The target was a Fis family transcriptional regulator from Burkholderia ubonensis.

Target sequence: MRKNPFGGRRPLTKTQLLPLPTDYVRRLSLKHHLALAVLRDGRGDVDSLSTLLNVVALAYQLDAAETGPADSARFRCAKQALEACVARAERGEPFTLTVAERAAIAPVLVHHDAQLARVPSHRYLEALERVAVRNVF

Starting binder: SKELIKEWAKILGIDIGWLEDLVEQFFELKKSGFSPESIIKILSYVVEYMTGSPETAEDFVEFMEEFIEELENQ

Co-folded model of the target and the binder:
């Protein structure tokens, strides 16, 4: 077997440089917005909240990778809104979001739709890895 | 029912695959015990958020009502 000439880092394949498949992006976007919609309707669950927490983290990672350390305040506000809902649910309250909390979260999902439409597949996978490593904590 | 989906994807100005995914979600939510009225409301929020268009969301509700009516006439 030939040694990898890149010192343990493989060159990207053509597929890894391509955008995400359109049908995959569509199904991701639907999953994200559905999670918000069911929480708005008071019919969410822990999976709905987990989905949105992961999306907010992923949107931040993609933004940071694309434009460098940028305004993190909106991502932090969205995360805080979701964590407030988690705290209420842990006290036995319904899985629902306030108007202010939805207002903090919804624009992040729309922003993430635009990211998904343009991000190369390898950048998306790298961002997912960073979110997963953080969640190990 | 496929012809109705194709017609409405054109009217709504959205990808036919996206509208098919929304219809699939209608059945998944119904299977999970949601009422048709609640599902239409939830999915209309999804359409509004994703398109940025309250008008498209209203047209989607009209689509869903027609779609359900077609199913009930079987």

All structures and binding changes described here were computed by a model, not measured.

Step 1 made S38E, Y45D and M50R in the binder's third helix. S38 had grazed target D41 and R43, Y45 had rested against target A37 and R40, and M50 against target S29 and H33. Predicted binding with these substitutions worsened, so the starting design remained the running best. The variant had no reliable placement on the target. Replacing two packing side chains with charged ones may have been costly.

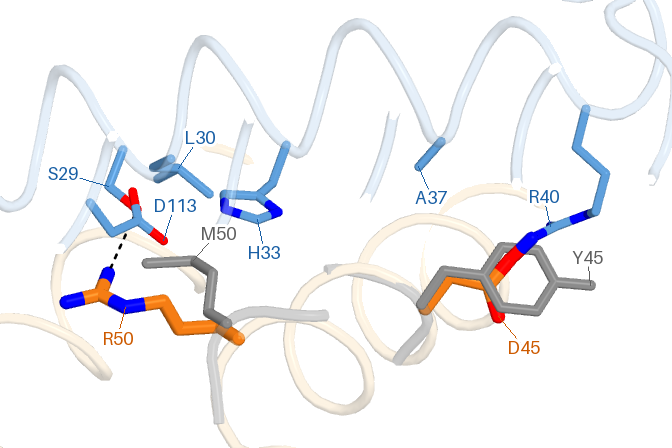
Binder M50R and Y45D near target S29, H33, A37 and R40, with old side chains gray, new ones orange and target residues blue. These views use one predicted model apiece and draw its polar contacts as dashes; a bond that most other predictions lack is treated as absent in the text.

Step 2 combined E24D, Y45N and Y49W. E24 had no lasting contact, Y45 lay on target A37 and R40, and Y49 touched target H33, L36 and A106 while hydrogen-bonding to R40. With these introduced, binding was expected to weaken greatly, and they were dropped. No dependable complex emerged. Asparagine may have covered too little surface, or tryptophan demanded too much room.

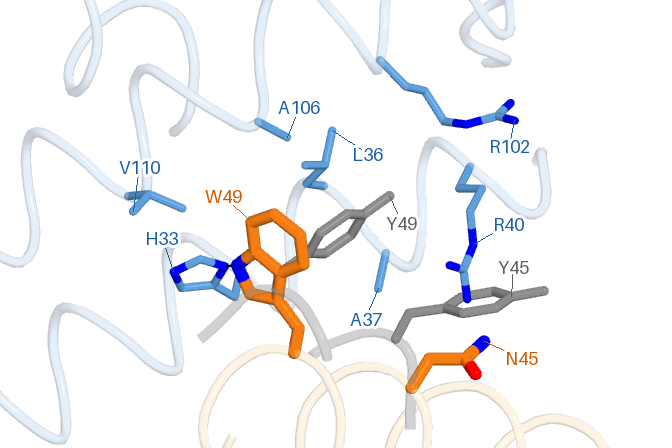
Binder Y49W and Y45N near target H33, L36, A37 and R40.

Step 3 made D21L, K41A and Y45L. Binder D21, in the second helix, had formed salt bridges with target R26 and R27, binder K41 had paired with target D41, and Y45 covered target A37 and R40. Our model suggested that the set hindered recognition, and it was discarded. The binding position became uncertain, plausibly because leucine and alanine cannot maintain charge pairs.

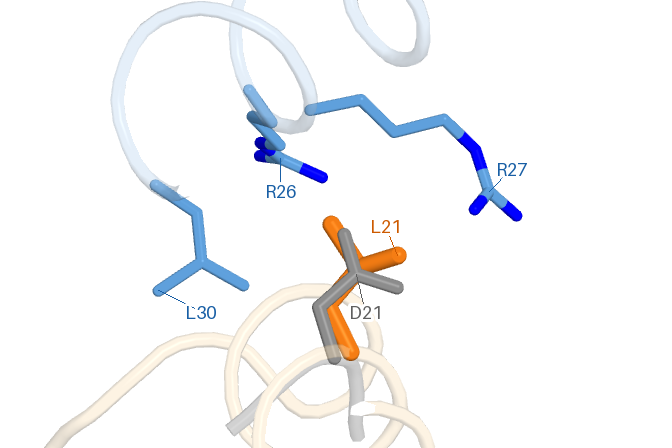
Binder D21L near target R26, R27 and L30.

Step 4 made D15S, F34V and M50F. Binder loop residues D15 and F34 had respectively paired with target R26 and leaned on target R43, while M50 met target S29 and H33. Predicted binding held steady versus the running best, which stayed in place. S15 only brushed R26, V34 still met R43, and F50 lightly touched target S29, H33 and D113. Binder D21 also lost its bridge to R27, so these contacts seemed to allow some latitude.

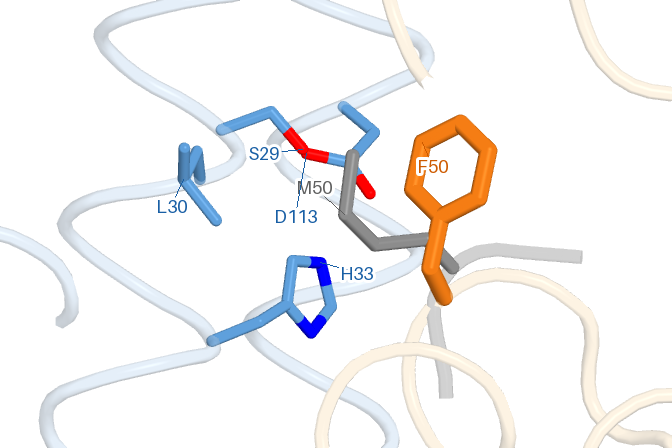
Binder M50F near target S29, H33 and D113.

Step 5 paired D21Q with L29Q. D21 had bridged target R26 and R27, and binder L29 had skimmed target L34. In the model, these substitutions disfavored binding and were not kept. No clear binding arrangement was found. Glutamine lacks the charge that suits two arginines, though a polar residue at binder position 29 could also have unsettled the fold.

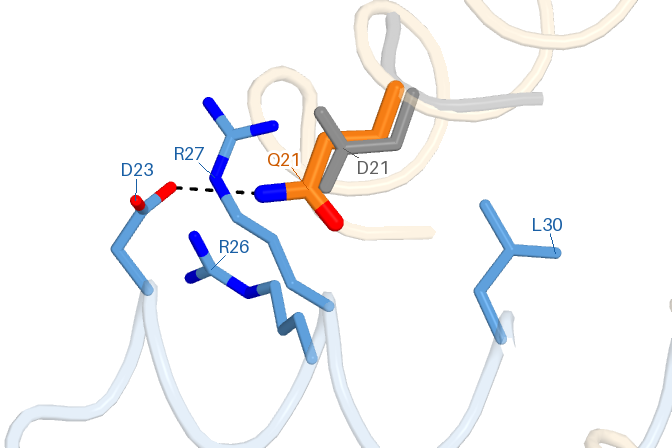
Binder D21Q near target R26 and R27.

Step 6 made D21W and M50Q, at the residues facing target R26 and R27, and target S29 and H33, respectively. The predicted verdict was a large impairment, leaving the running best unchanged. The model could not place this variant with confidence. Losing an acid and a hydrophobic contact together probably contributed.

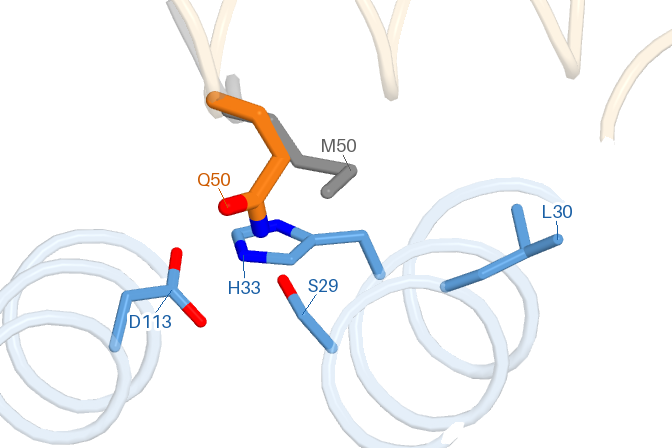
Binder M50Q, laid onto the earlier design's pose, near target S29 and H33.

Step 7 made S38E alone, where serine had only grazed target D41 and R43. Predicted binding improved greatly, and this became the running best. E38 formed a salt bridge with R43 despite lying near the like charge of target D41. A polar side chain reaching R43 probably helped, though the bridge need not explain the whole gain. The result also pointed to the other substitutions as the trouble in step 1.

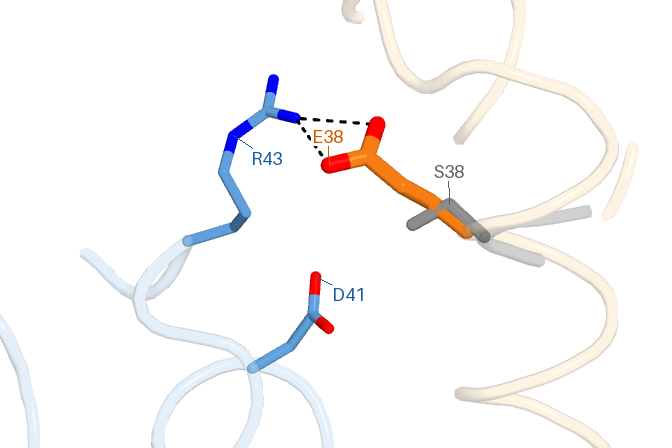
Binder S38E near target D41 and R43.

Step 8 made G17A, W18F and Q25E in the second helix. In the running best, G17 had no stable contact, W18 lay against target R26, and Q25 against target L34. With these introduced, binding was expected to improve, and all were carried forward. A17 brushed R26, F18 and E25 kept their predecessors' contacts, and binder D15 lost its bridge to R26. The contacts did not explain the gain, although alanine may have steadied the helix.

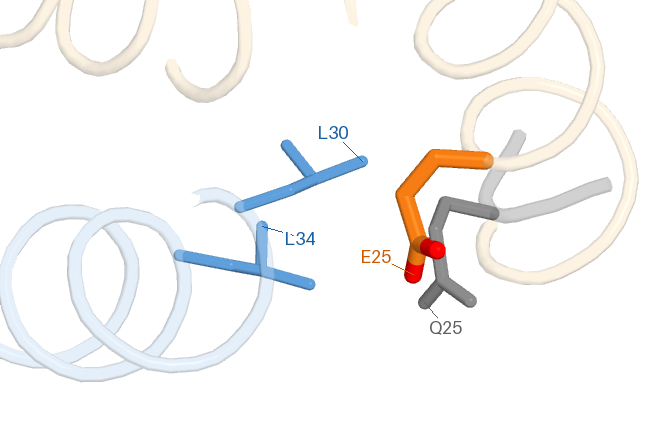
Binder Q25E near target L30 and L34.

Step 9 made A17W, D21Q and E25Y. A17 had skimmed target R26, D21 had paired with target R26 and R27, and E25 had rested on target L34. Our model suggested that the combination severely hindered recognition, and it was set aside. No trustworthy placement resulted. Removing acids and adding bulky rings probably suited this arginine-bearing surface poorly.

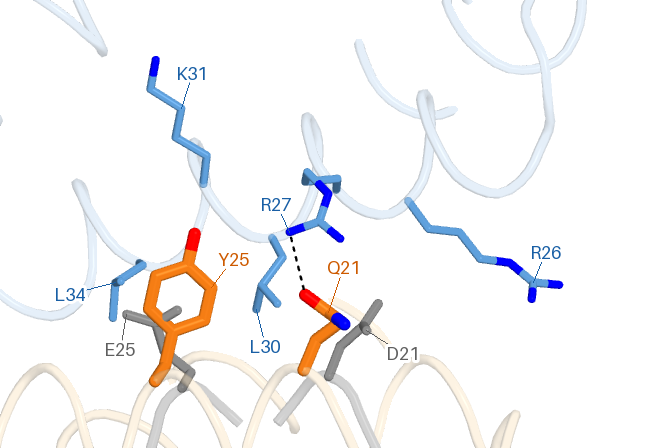
Binder D21Q and E25Y near target R26, R27 and L34.

Step 10 made E38Y, where glutamate had lain against target D41 and R43 and bridged to the latter. Predicted binding deteriorated versus the running best, so E38 stayed. Tyrosine touched both residues without the salt bridge. Elsewhere, binder A17 and D21 settled against target R26 and Y49 against target A37, while Y49 left target A106 and M50 left target L30. A large ring seemed a poor match for this charged spot.

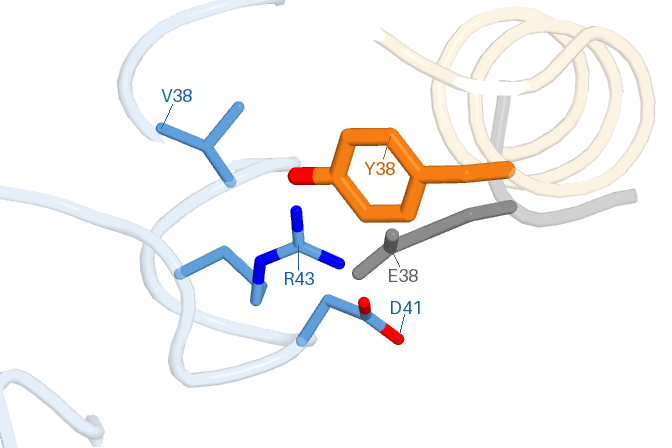
Binder E38Y near target V38, D41 and R43.

Step 11 made Y45F and Y49L. Y45 had covered target A37 and R40, while Y49 had touched target H33, L36 and A106 and hydrogen-bonded to R40. In the model, the pair strongly disfavored binding and was dropped. F45 kept its contacts and added target L36, L49 met only H33, and binder I42 lost touch with target D41. Either the missing hydroxyl at 45 or an awkward leucine fit at 49 could have been responsible.

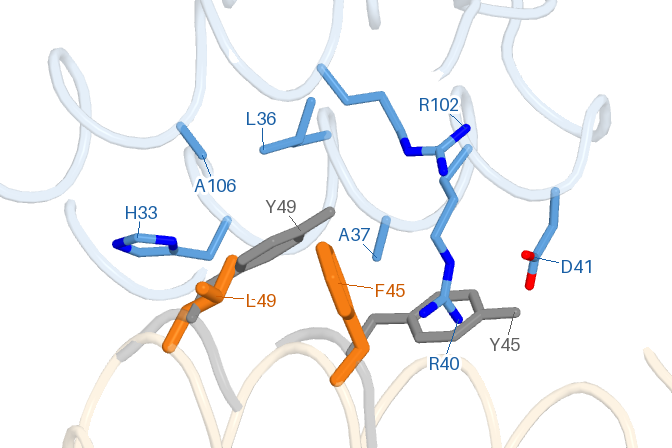
Binder Y49L and Y45F near target H33, L36, A37 and R40.

Step 12 made D15E and Y49G. D15 by then had no persistent contact, while Y49 still met target H33, L36, R40 and A106. The predicted verdict was improvement, giving a new running best. E15 also made no lasting contact, and G49 just grazed target H33 and V110. Removing the ring may have let the helix sit more comfortably, but neither substitution was tested alone.

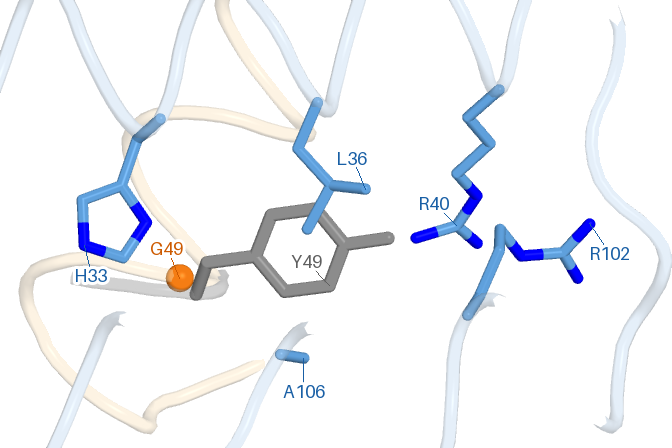
Binder Y49G near target H33, L36, R40 and A106.

Step 13 made A17G and E38S. A17 had brushed target R26, and E38 had contacted target D41 and bridged to R43. Predicted binding with the pair held, and the running best was retained. G17 still brushed R26, while S38 hydrogen-bonded to R43, perhaps standing in for the salt bridge.

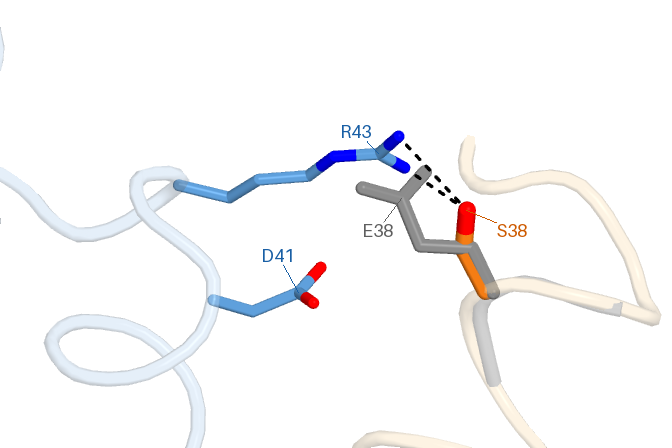
Binder E38S near target D41 and R43.

Step 14 made V46I and G49L. V46 had nestled against target H33 and L34, and G49 had skimmed target H33 and V110. With these introduced, binding was expected to weaken sharply, and neither was kept. I46 additionally reached target L30, L49 pressed on H33, and binder E15 gained a bridge to target R26, but E38 no longer lay against target D41 and R43. Extra bulk near H33 may have shifted the helix.

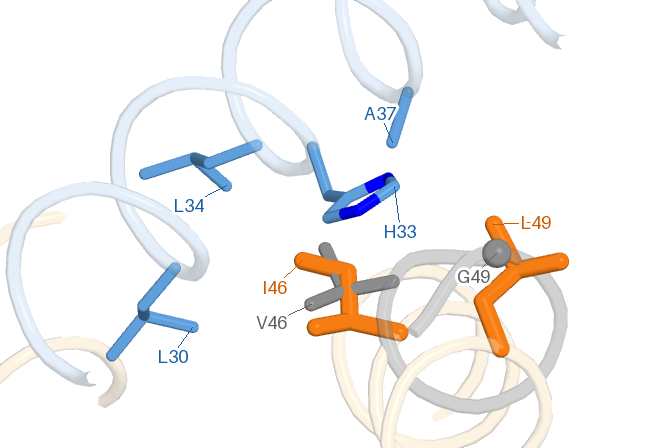
Binder V46I and G49L near target L30, H33 and L34.

Step 15 made D21F, I42L and M50R. D21 had bridged target R26 and R27, I42 had touched target V38 and D41, and M50 had lain across target S29, L30 and H33. Our model suggested that these greatly hindered recognition, so they were discarded. F21 met target D23, R26 and R27 without charge pairing, and L42 kept the old contacts. R50 hydrogen-bonded to S29 and touched H33 but left L30. A new bridge from binder E15 to R26 apparently could not offset the losses.

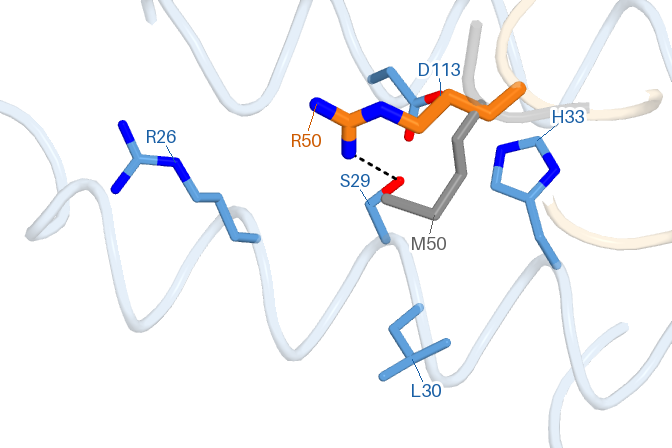
Binder M50R near target S29, L30 and H33.

Step 16 made E25N, E38F and I42L. E25 had rested on target L34, E38 on target D41 and R43, and I42 on target V38 and D41. Predicted binding deteriorated versus the running best, which stood. N25 only grazed target L30 and L34, L42 met target L34, A37 and V38, and F38 touched D41 and R43 with no salt bridge. This echoed E38Y, though the ring's effect was not isolated here.

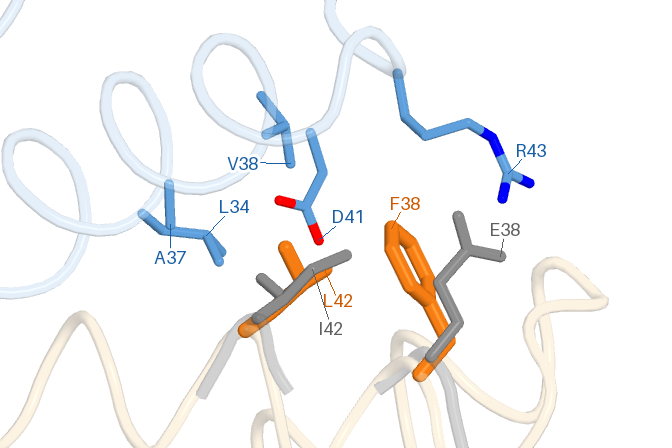
Binder I42L and E38F near target L34, A37, V38, D41 and R43.

Step 17 made E38S alone, replacing the glutamate that lay beside target D41 and bridged to R43. Its modelled influence on binding was about neutral, and E38 was retained. Serine hydrogen-bonded to both residues. Polar contact therefore seemed sufficient in this background, although the contacts did not fully explain why glutamate had mattered so much in step 7.

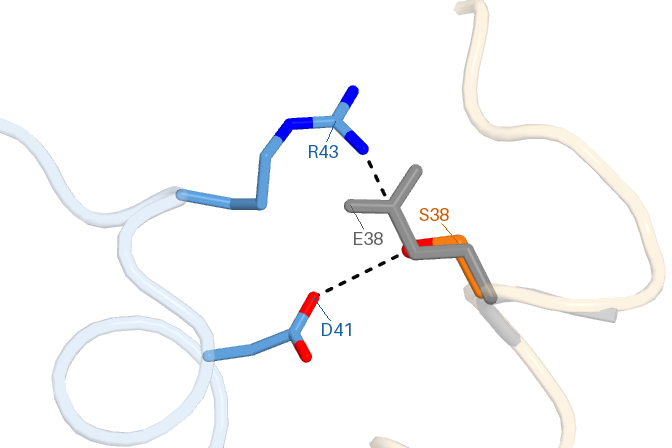
Binder E38S beside target D41 and R43.

The overall best came from step 12 and carried D15E, G17A, W18F, Q25E, S38E and Y49G. It had a confidently modelled interface and was predicted to bind far better than the start.

Final binder: SKELIKEWAKILGIEIAFLEDLVEEFFELKKSGFSPEEIIKILSYVVEGMTGSPETAEDFVEFMEEFIEELENQ

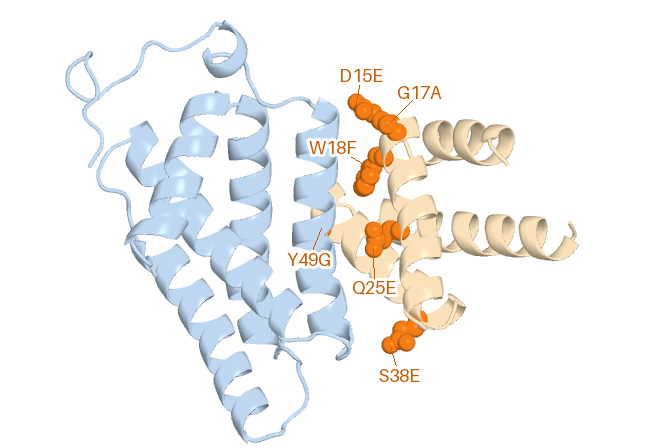
The final complex, with the target pale blue, the binder pale orange and side chains that differ from the start as orange spheres.

The predictions favored a hydrophobic core flanked by complementary charges. Binder I42, Y45, V46 and M50 covered the target helix from S29 to D41, while binder F18, E25 and F34 rested on target R26, L34 and R43, respectively. Binder D21 paired with target R26 and R27, binder K41 with target D41, and binder E48 with target R40. Position 38 did best with glutamate or, in the later background, serine, facing target R43. Position 49 did best as glycine, alongside D15E.

The predictions argued against aromatic rings at binder position 38. Every variant that replaced D21 or Y45, put leucine or tryptophan at 49, or made position 50 polar also fared worse. Those substitutions always came with others, so their individual costs remained uncertain.